User: The target is the XisI protein from Cyanobacteriota.

Target sequence: MKTTNQLLDLEKWRETLIKIWQYYAAFPYHYGNMKTYTSVSRDGNHFLLVYKGWEDGRRVYGTIVHAEIRNDKIWIHYDDIENGITGELVDAGVPKDRIVLAFHPLEIRQHTWSPVV

Starting binder sequence: MRRLRVRVSVLGVNPARGEVLVRIAVEDERGRRVASYRFAPVRSAAEVERAARRALARARRLV

The two are predicted to dock like this:
């Protein structure tokens, strides 16, 4: 069972994550046939920024950012923001030592590796 | 030739913030994408150019 202070920290992180994710999803004039969306898991611990639409007659979709709150840390599973999402979390007050860049074990990408700290 | 090109697509506009959300693709000479897309809010042509240069530099480290 988590302490009261741990529960307050987690709720502050959820508020921070949704505020940052919604900034990227809150462009009121979508241009072309593509949109971005924020999705939060039912347990409140997975935060996804996704894009979807049509480009050159083809369906496009994918994840821009995926963050998970787990074990009192924020795990970054995917981050295609040009300047990176980690800096925005730190600027919003998340301690840097609570942010972990996660490695995805299902396949090895020859071009990229994200260490787990 | 290993010449790479950058293509910028607009995903959305927020006039109240003076921002455009762009998706940046880096492509080879045949138009094939050579790295993950990059996503950035930008406020000027200069910011687009800086984001494109960073995306290009990242892609060159990967290929």

All structures and binding outcomes discussed here are computed, not measured.

The first trial is V10L, in the binder's first strand, where valine rests against target Y31. Does it hurt binding?

Model: No, predicted binding is essentially unchanged. Leucine meets the same ring, and its extra carbon seems to add little. The parent sequence, meaning the best design so far, keeps valine.

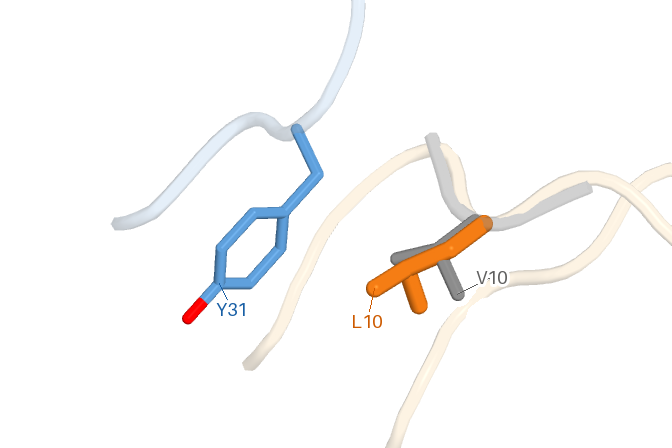
V10L beside target Y31, with the old side chain gray, the new one orange and target residues blue. Only one of the repeated predictions is pictured each time, with dashes for its possible hydrogen bonds; the text follows the consensus of the predictions, so the two can differ.

User: Does V10G, which removes that side chain from target Y31, impair binding?

Model: Yes, predicted binding is severely impaired, and no reliable bound arrangement emerges. Glycine probably both gives up the nonpolar contact and loosens the strand.

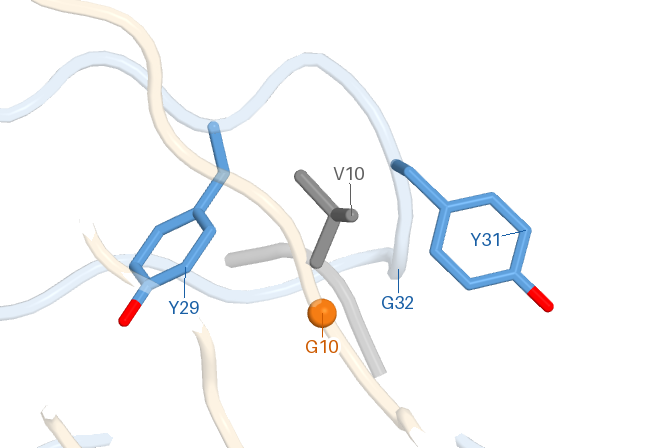
V10G with target Y29, Y31 and G32.

User: Binder L11 touches target M34 and shares a backbone hydrogen bond with target Y31. Binder L21 lies against target Y24 and F27, and binder Y37 against target Y51. Do L11N, L21F and Y37W together tend to improve or spoil binding?

Model: They are predicted to spoil it badly. The binder cannot be placed with confidence, and no single mutation can be blamed.

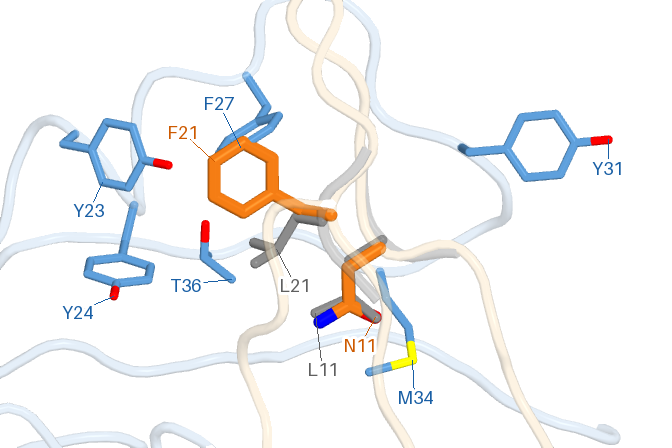
L11N and L21F laid onto the parent's pose, near target Y24, F27, Y31 and M34.

User: Does L21A alone, shortening the second-strand leucine that meets target Y24 and F27, hurt binding?

Model: Yes, it greatly hurts modelled binding, leaving no dependable pose. A methyl group is probably too small to fill the space beside those rings.

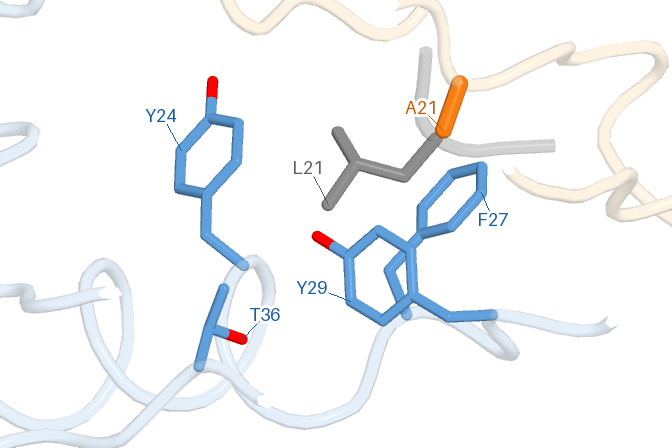
L21A with target Y24, F27, Y29 and T36.

User: Does V10E, replacing the valine against target Y31 with an acid, impair binding?

Model: Yes, computed binding is impaired. Glutamate only grazes Y31, although binder A40 gains contact with target E82. Since leucine is tolerated, this position seems to prefer a nonpolar side chain.

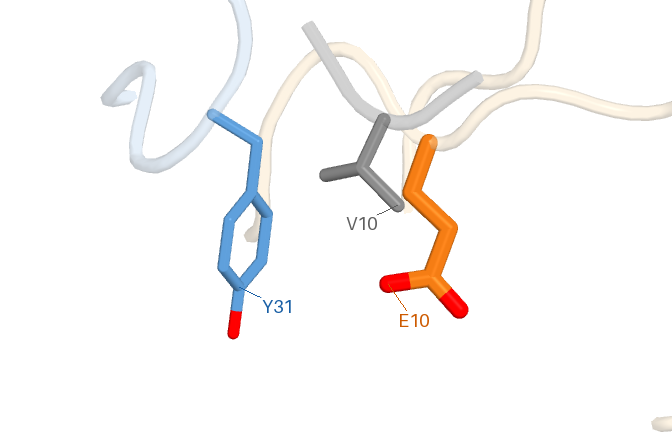
V10E beside target Y31.

User: L62, in the binder's helix, touches target H111. Does L62M tend to improve or spoil binding?

Model: It seems to do neither in the predictions. Methionine makes no lasting target contact, suggesting that the H111 contact matters little. The parent sequence stays as it is.

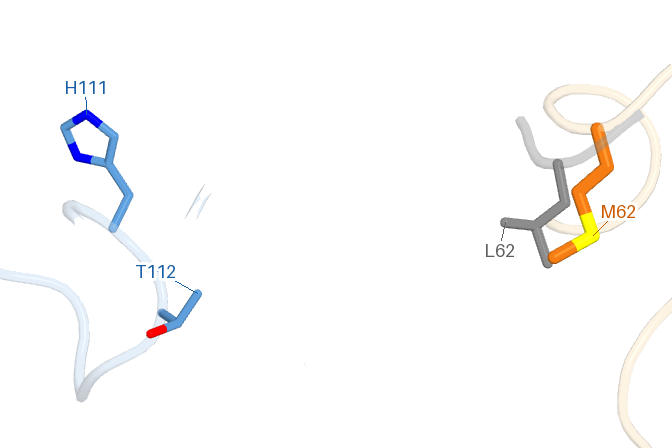
L62M near target H111 and T112.

User: Binder E19 touches target Y23 and F27, hydrogen bonding to the former, and binder Y37 meets target Y51. Binder R38 forms salt bridges with target D80 and E82 and bonds to the target's I81 backbone. Do E19R, Y37F and R38N hurt binding?

Model: Yes, they sharply hurt predicted binding, and no convincing complex forms. Reversing one charge and removing another could disrupt those polar links, but the mutations' effects cannot be separated.

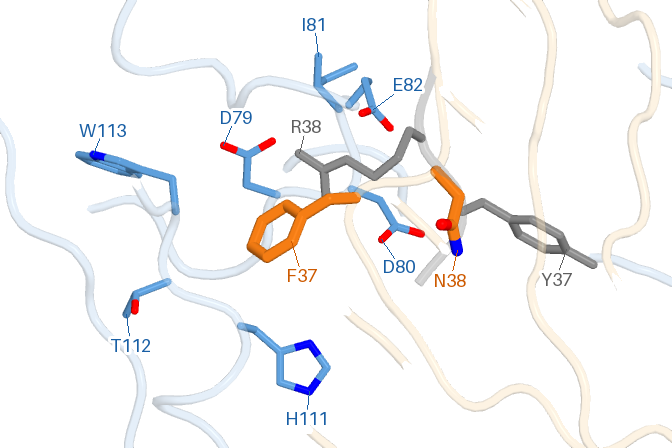
R38N and Y37F with target residues including D80, I81, E82 and W113.

User: N14, in the binder's first strand, sits against target F27 and P28. Does N14D impair binding?

Model: No, it improves predicted binding, and N14D joins the parent sequence. Aspartate has a similar shape with a negative charge, and touches the same residues, so the contacts do not explain the gain.

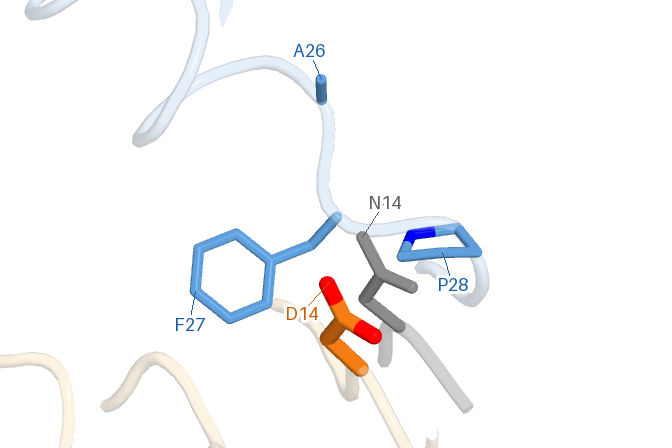
N14D beside target A26, F27 and P28.

User: Binder loop residue R17 leans on target Y23. Does R17T tend to improve or spoil binding?

Model: It tends to spoil modelled binding. Threonine has no steady target contact, though binder R38 gains a hydrogen bond to the target's D79 backbone and binder R58 pairs with target E82. Threonine may be too short to reach Y23.

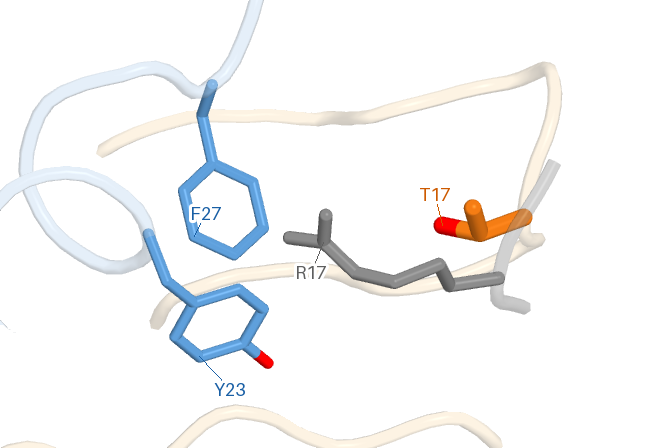
R17T near target Y23 and F27.

User: Does L21W, enlarging the leucine against target Y24 and F27, hurt binding?

Model: Yes, predicted binding suffers greatly, with no trustworthy pose. The large indole ring may not fit among the neighbouring residues of this parent sequence.

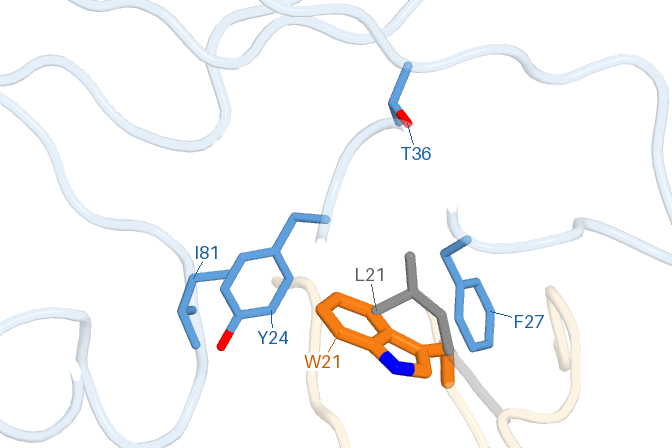
L21W with target Y24, F27, T36 and I81.

User: Binder V13 pairs with the backbone of target Y29 and touches target Y31, while binder D14 meets target F27 and P28. Binder F39 nestles against target Y51, I64 and D80, with backbone hydrogen bonds to target D80 and E82. Do V13A, D14E and F39Y impair binding?

Model: Yes, computed binding is heavily impaired, and the binder's placement is uncertain. Tyrosine's hydroxyl might be awkward to bury, or alanine might weaken the strand, but neither is tested alone.

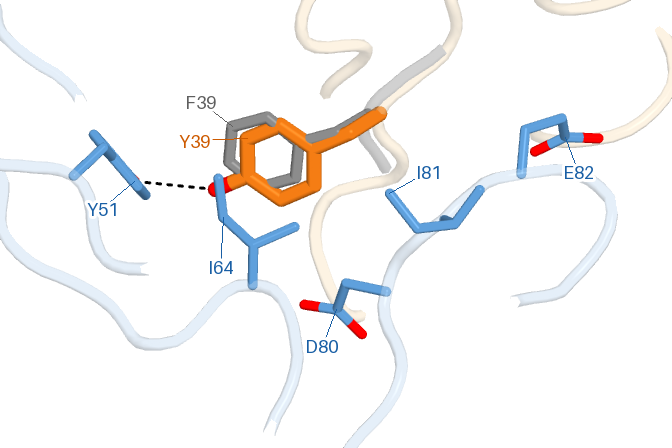
F39Y among target Y51, I64, D80, I81 and E82.

User: Binder R7 forms a salt bridge with target E55, binder L21 contacts target Y24 and F27, and binder S36 brushes target Y78 and D80. Do R7E, L21K and S36G tend to improve or spoil binding?

Model: They are expected to spoil it severely, and no credible pose appears. Repulsion from target E55 and a lysine charge among aromatic rings are both plausible causes.

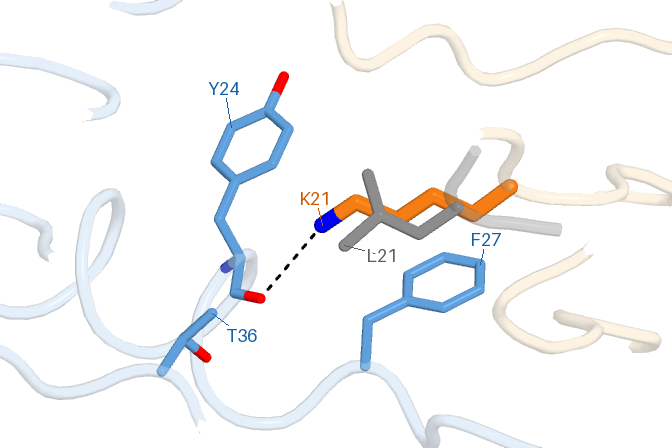
L21K with target Y24, F27 and T36.

User: Does R17K, swapping the arginine on target Y23 for lysine, hurt binding?

Model: No, predicted binding is about the same, and the parent sequence keeps arginine. Lysine only skims Y23, while binder R7 settles against target E55 and binder R58 pairs with target E82. Given the threonine result, length or positive charge may matter here.

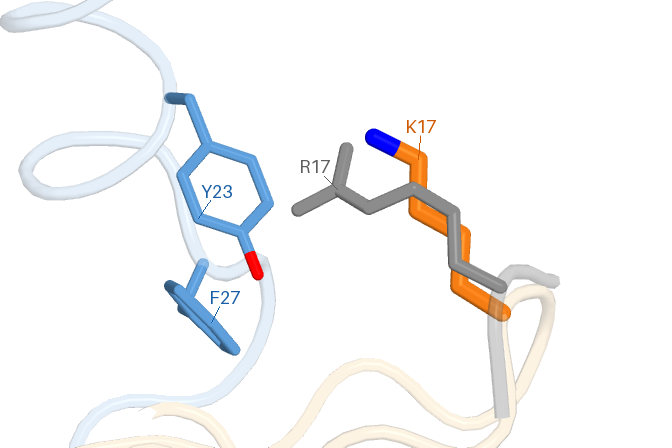
R17K near target Y23 and F27.

User: F39, in the binder's third strand, contacts target Y51, I64 and D80 and pairs with the target backbone. Does F39K impair binding?

Model: Yes, modelled binding is impaired. The binder shifts, bringing lysine against target Y23 and Y24 and into a salt bridge with target E88. Position 39 loses its backbone bonds, and binder R38 loses its salt bridge to target D80. The phenyl ring probably helps hold this strand in place.

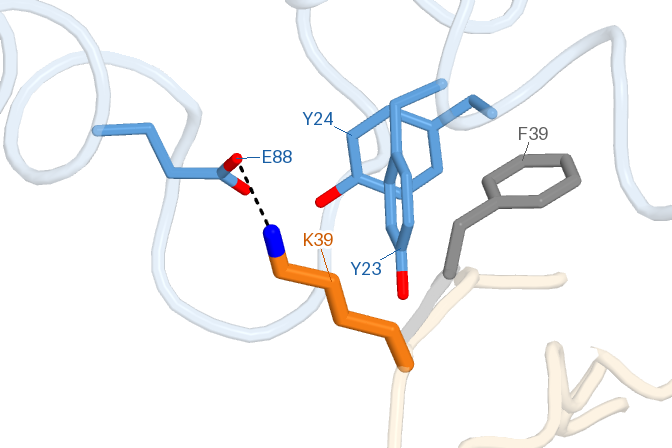
F39K with target Y23, Y24 and E88, the old binder laid onto the new pose.

User: G12, in the binder's first strand, lightly touches target F27, Y29 and H30. Does G12Y tend to improve or spoil binding?

Model: It is predicted to spoil it badly, with no reliable docking. The target loop probably passes too close to leave room for a large ring.

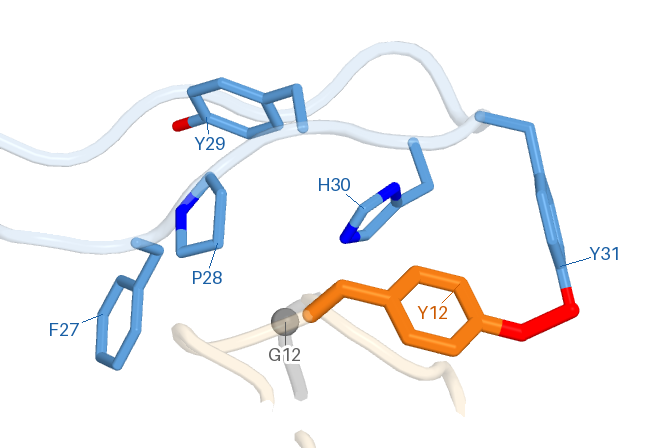
G12Y beside target F27, P28, Y29, H30 and Y31.

User: Does L21S, at the leucine touching target Y24 and F27, hurt binding?

Model: Yes, computed binding falls sharply, and the pose is unresolved. Small, polar serine likely cannot replace leucine's hydrophobic contact.

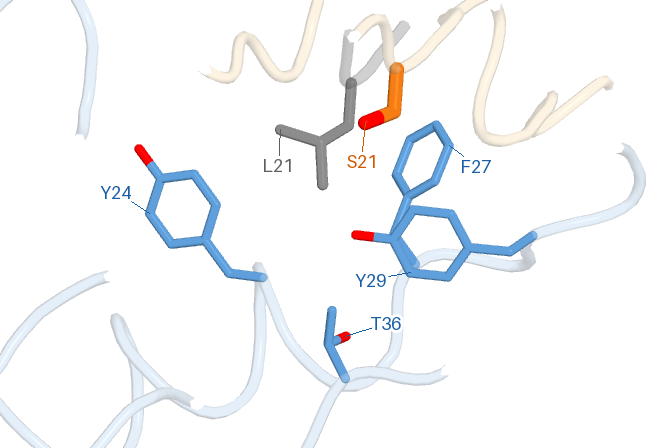
L21S with target Y24, F27, Y29 and T36.

User: Binder D14 touches target F27 and P28, binder F39 meets target Y51, I64 and D80, and binder P41 rests on target Y23 and Y24. Do D14W, F39R and P41V impair binding?

Model: Yes, predicted binding is impaired. Tryptophan adds contacts with target Y23 and A26, and valine meets target Y23 and F27. Arginine keeps the backbone bonds and the contacts with target Y51 and I64, adding a salt bridge to target D80.

However, the binder shifts and its first strand pairs differently. Binder V10 loses its contact with target Y31, binder L11 its backbone bond there, and binder R7 its salt bridge to target E55. That rearrangement may outweigh the gains, though which mutation drives it is unclear.

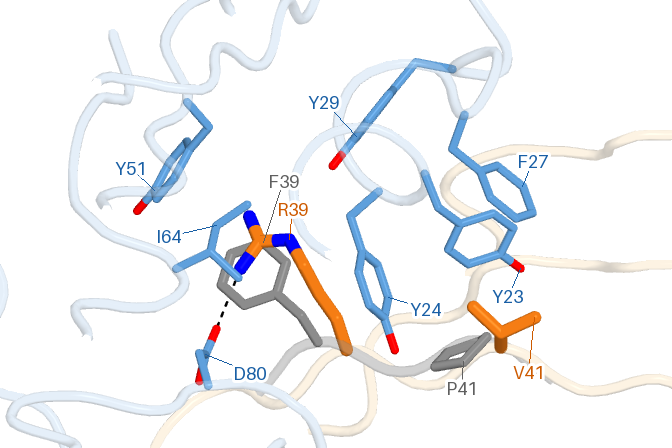
F39R and P41V with target residues including Y23, F27, Y51, I64 and D80.

User: A51, in the binder's helix, touches target E82. Does A51L tend to improve or spoil binding?

Model: It is predicted to improve it greatly, and A51L joins N14D in the parent sequence. Leucine still touches E82, which gains a salt bridge from binder R58. Binder L11 now reaches target T36, and binder R23 reaches target Y51.

Binder L11 loses its backbone bond to target Y31, and binder R38 and P41 lose their packing against target D80 and Y24, respectively. The larger side chain may seat the helix better and adjust the whole interface.

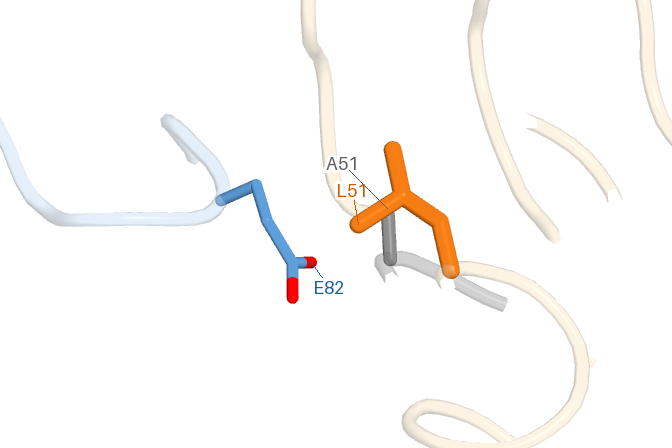
A51L beside target E82.

User: Binder L21 contacts target Y24 and F27, binder loop residue Y37 meets target Y51, and binder P41, in the third strand, touches target Y23. Do L21W, Y37P and P41V hurt binding?

Model: No, they help predicted binding, and all three enter the parent sequence. Tryptophan keeps target Y24 and F27, reaches target I64 and I81, and hydrogen bonds to target T36. Valine covers target Y23, Y24 and F27, while proline only grazes target Y51 and D80. Binder S9 gains contact with target M34 and binder R23 bonds to target Y51, although binder E27 approaches the like-charged target E55.

L21W alone is strongly unfavorable in the earlier prediction, so context appears decisive. Y37P, P41V or the inherited A51L may make room for the ring, but no trial isolates the cause.

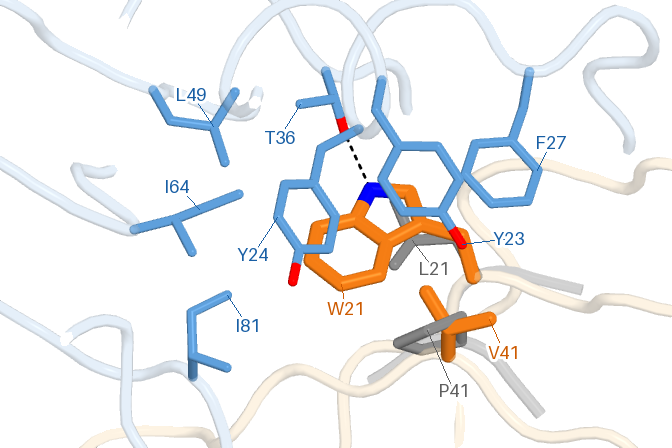
L21W and P41V among target Y23, Y24, F27, T36, L49, I64 and I81.

User: Which design is best overall?

Model: The one carrying N14D, L21W, Y37P, P41V and A51L has far better predicted binding than the start, with a confidently modelled interface.

Its sequence: MRRLRVRVSVLGVDPARGEVWVRIAVEDERGRRVASPRFAVVRSAAEVERLARRALARARRLV

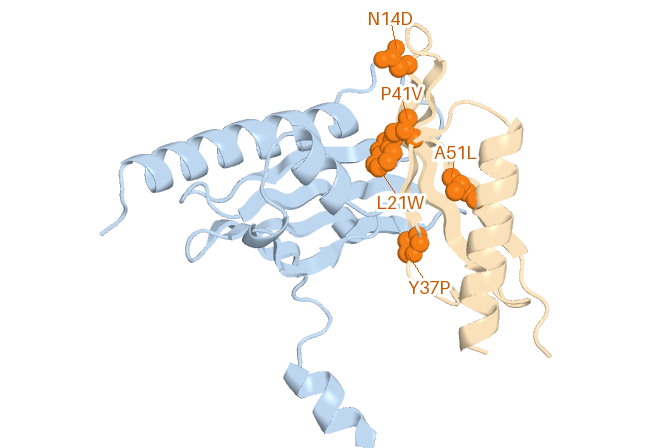
The whole final complex, with the target pale blue, the binder pale orange and side chains that differ from the start as orange spheres.

User: What does this target want from a binder?

Model: The predictions favor a hydrophobic centre flanked by backbone pairing. Binder F39 supplies a phenyl ring against target Y51 and I64 while its backbone bonds to target D80 and E82. Binder V13 pairs with target Y29. Binder position 21 needs nonpolar bulk against target Y24 and F27: leucine serves, as does tryptophan in the company of binder P37, V41 and L51.

Around that centre, they favor leucine at binder position 51 against target E82, aspartate at binder position 14, valine or leucine at 10, and a long basic side chain at 17. Binder R7 and R23 complement target E55, and binder R54 complements target E82, though none is tested alone.

In the binder, the predictions argue against small residues at 21, lysine at 39, a bulky ring at 12, threonine at 17, and glycine or glutamate at 10. They also suggest judging a large side chain together with its neighbours before ruling it out.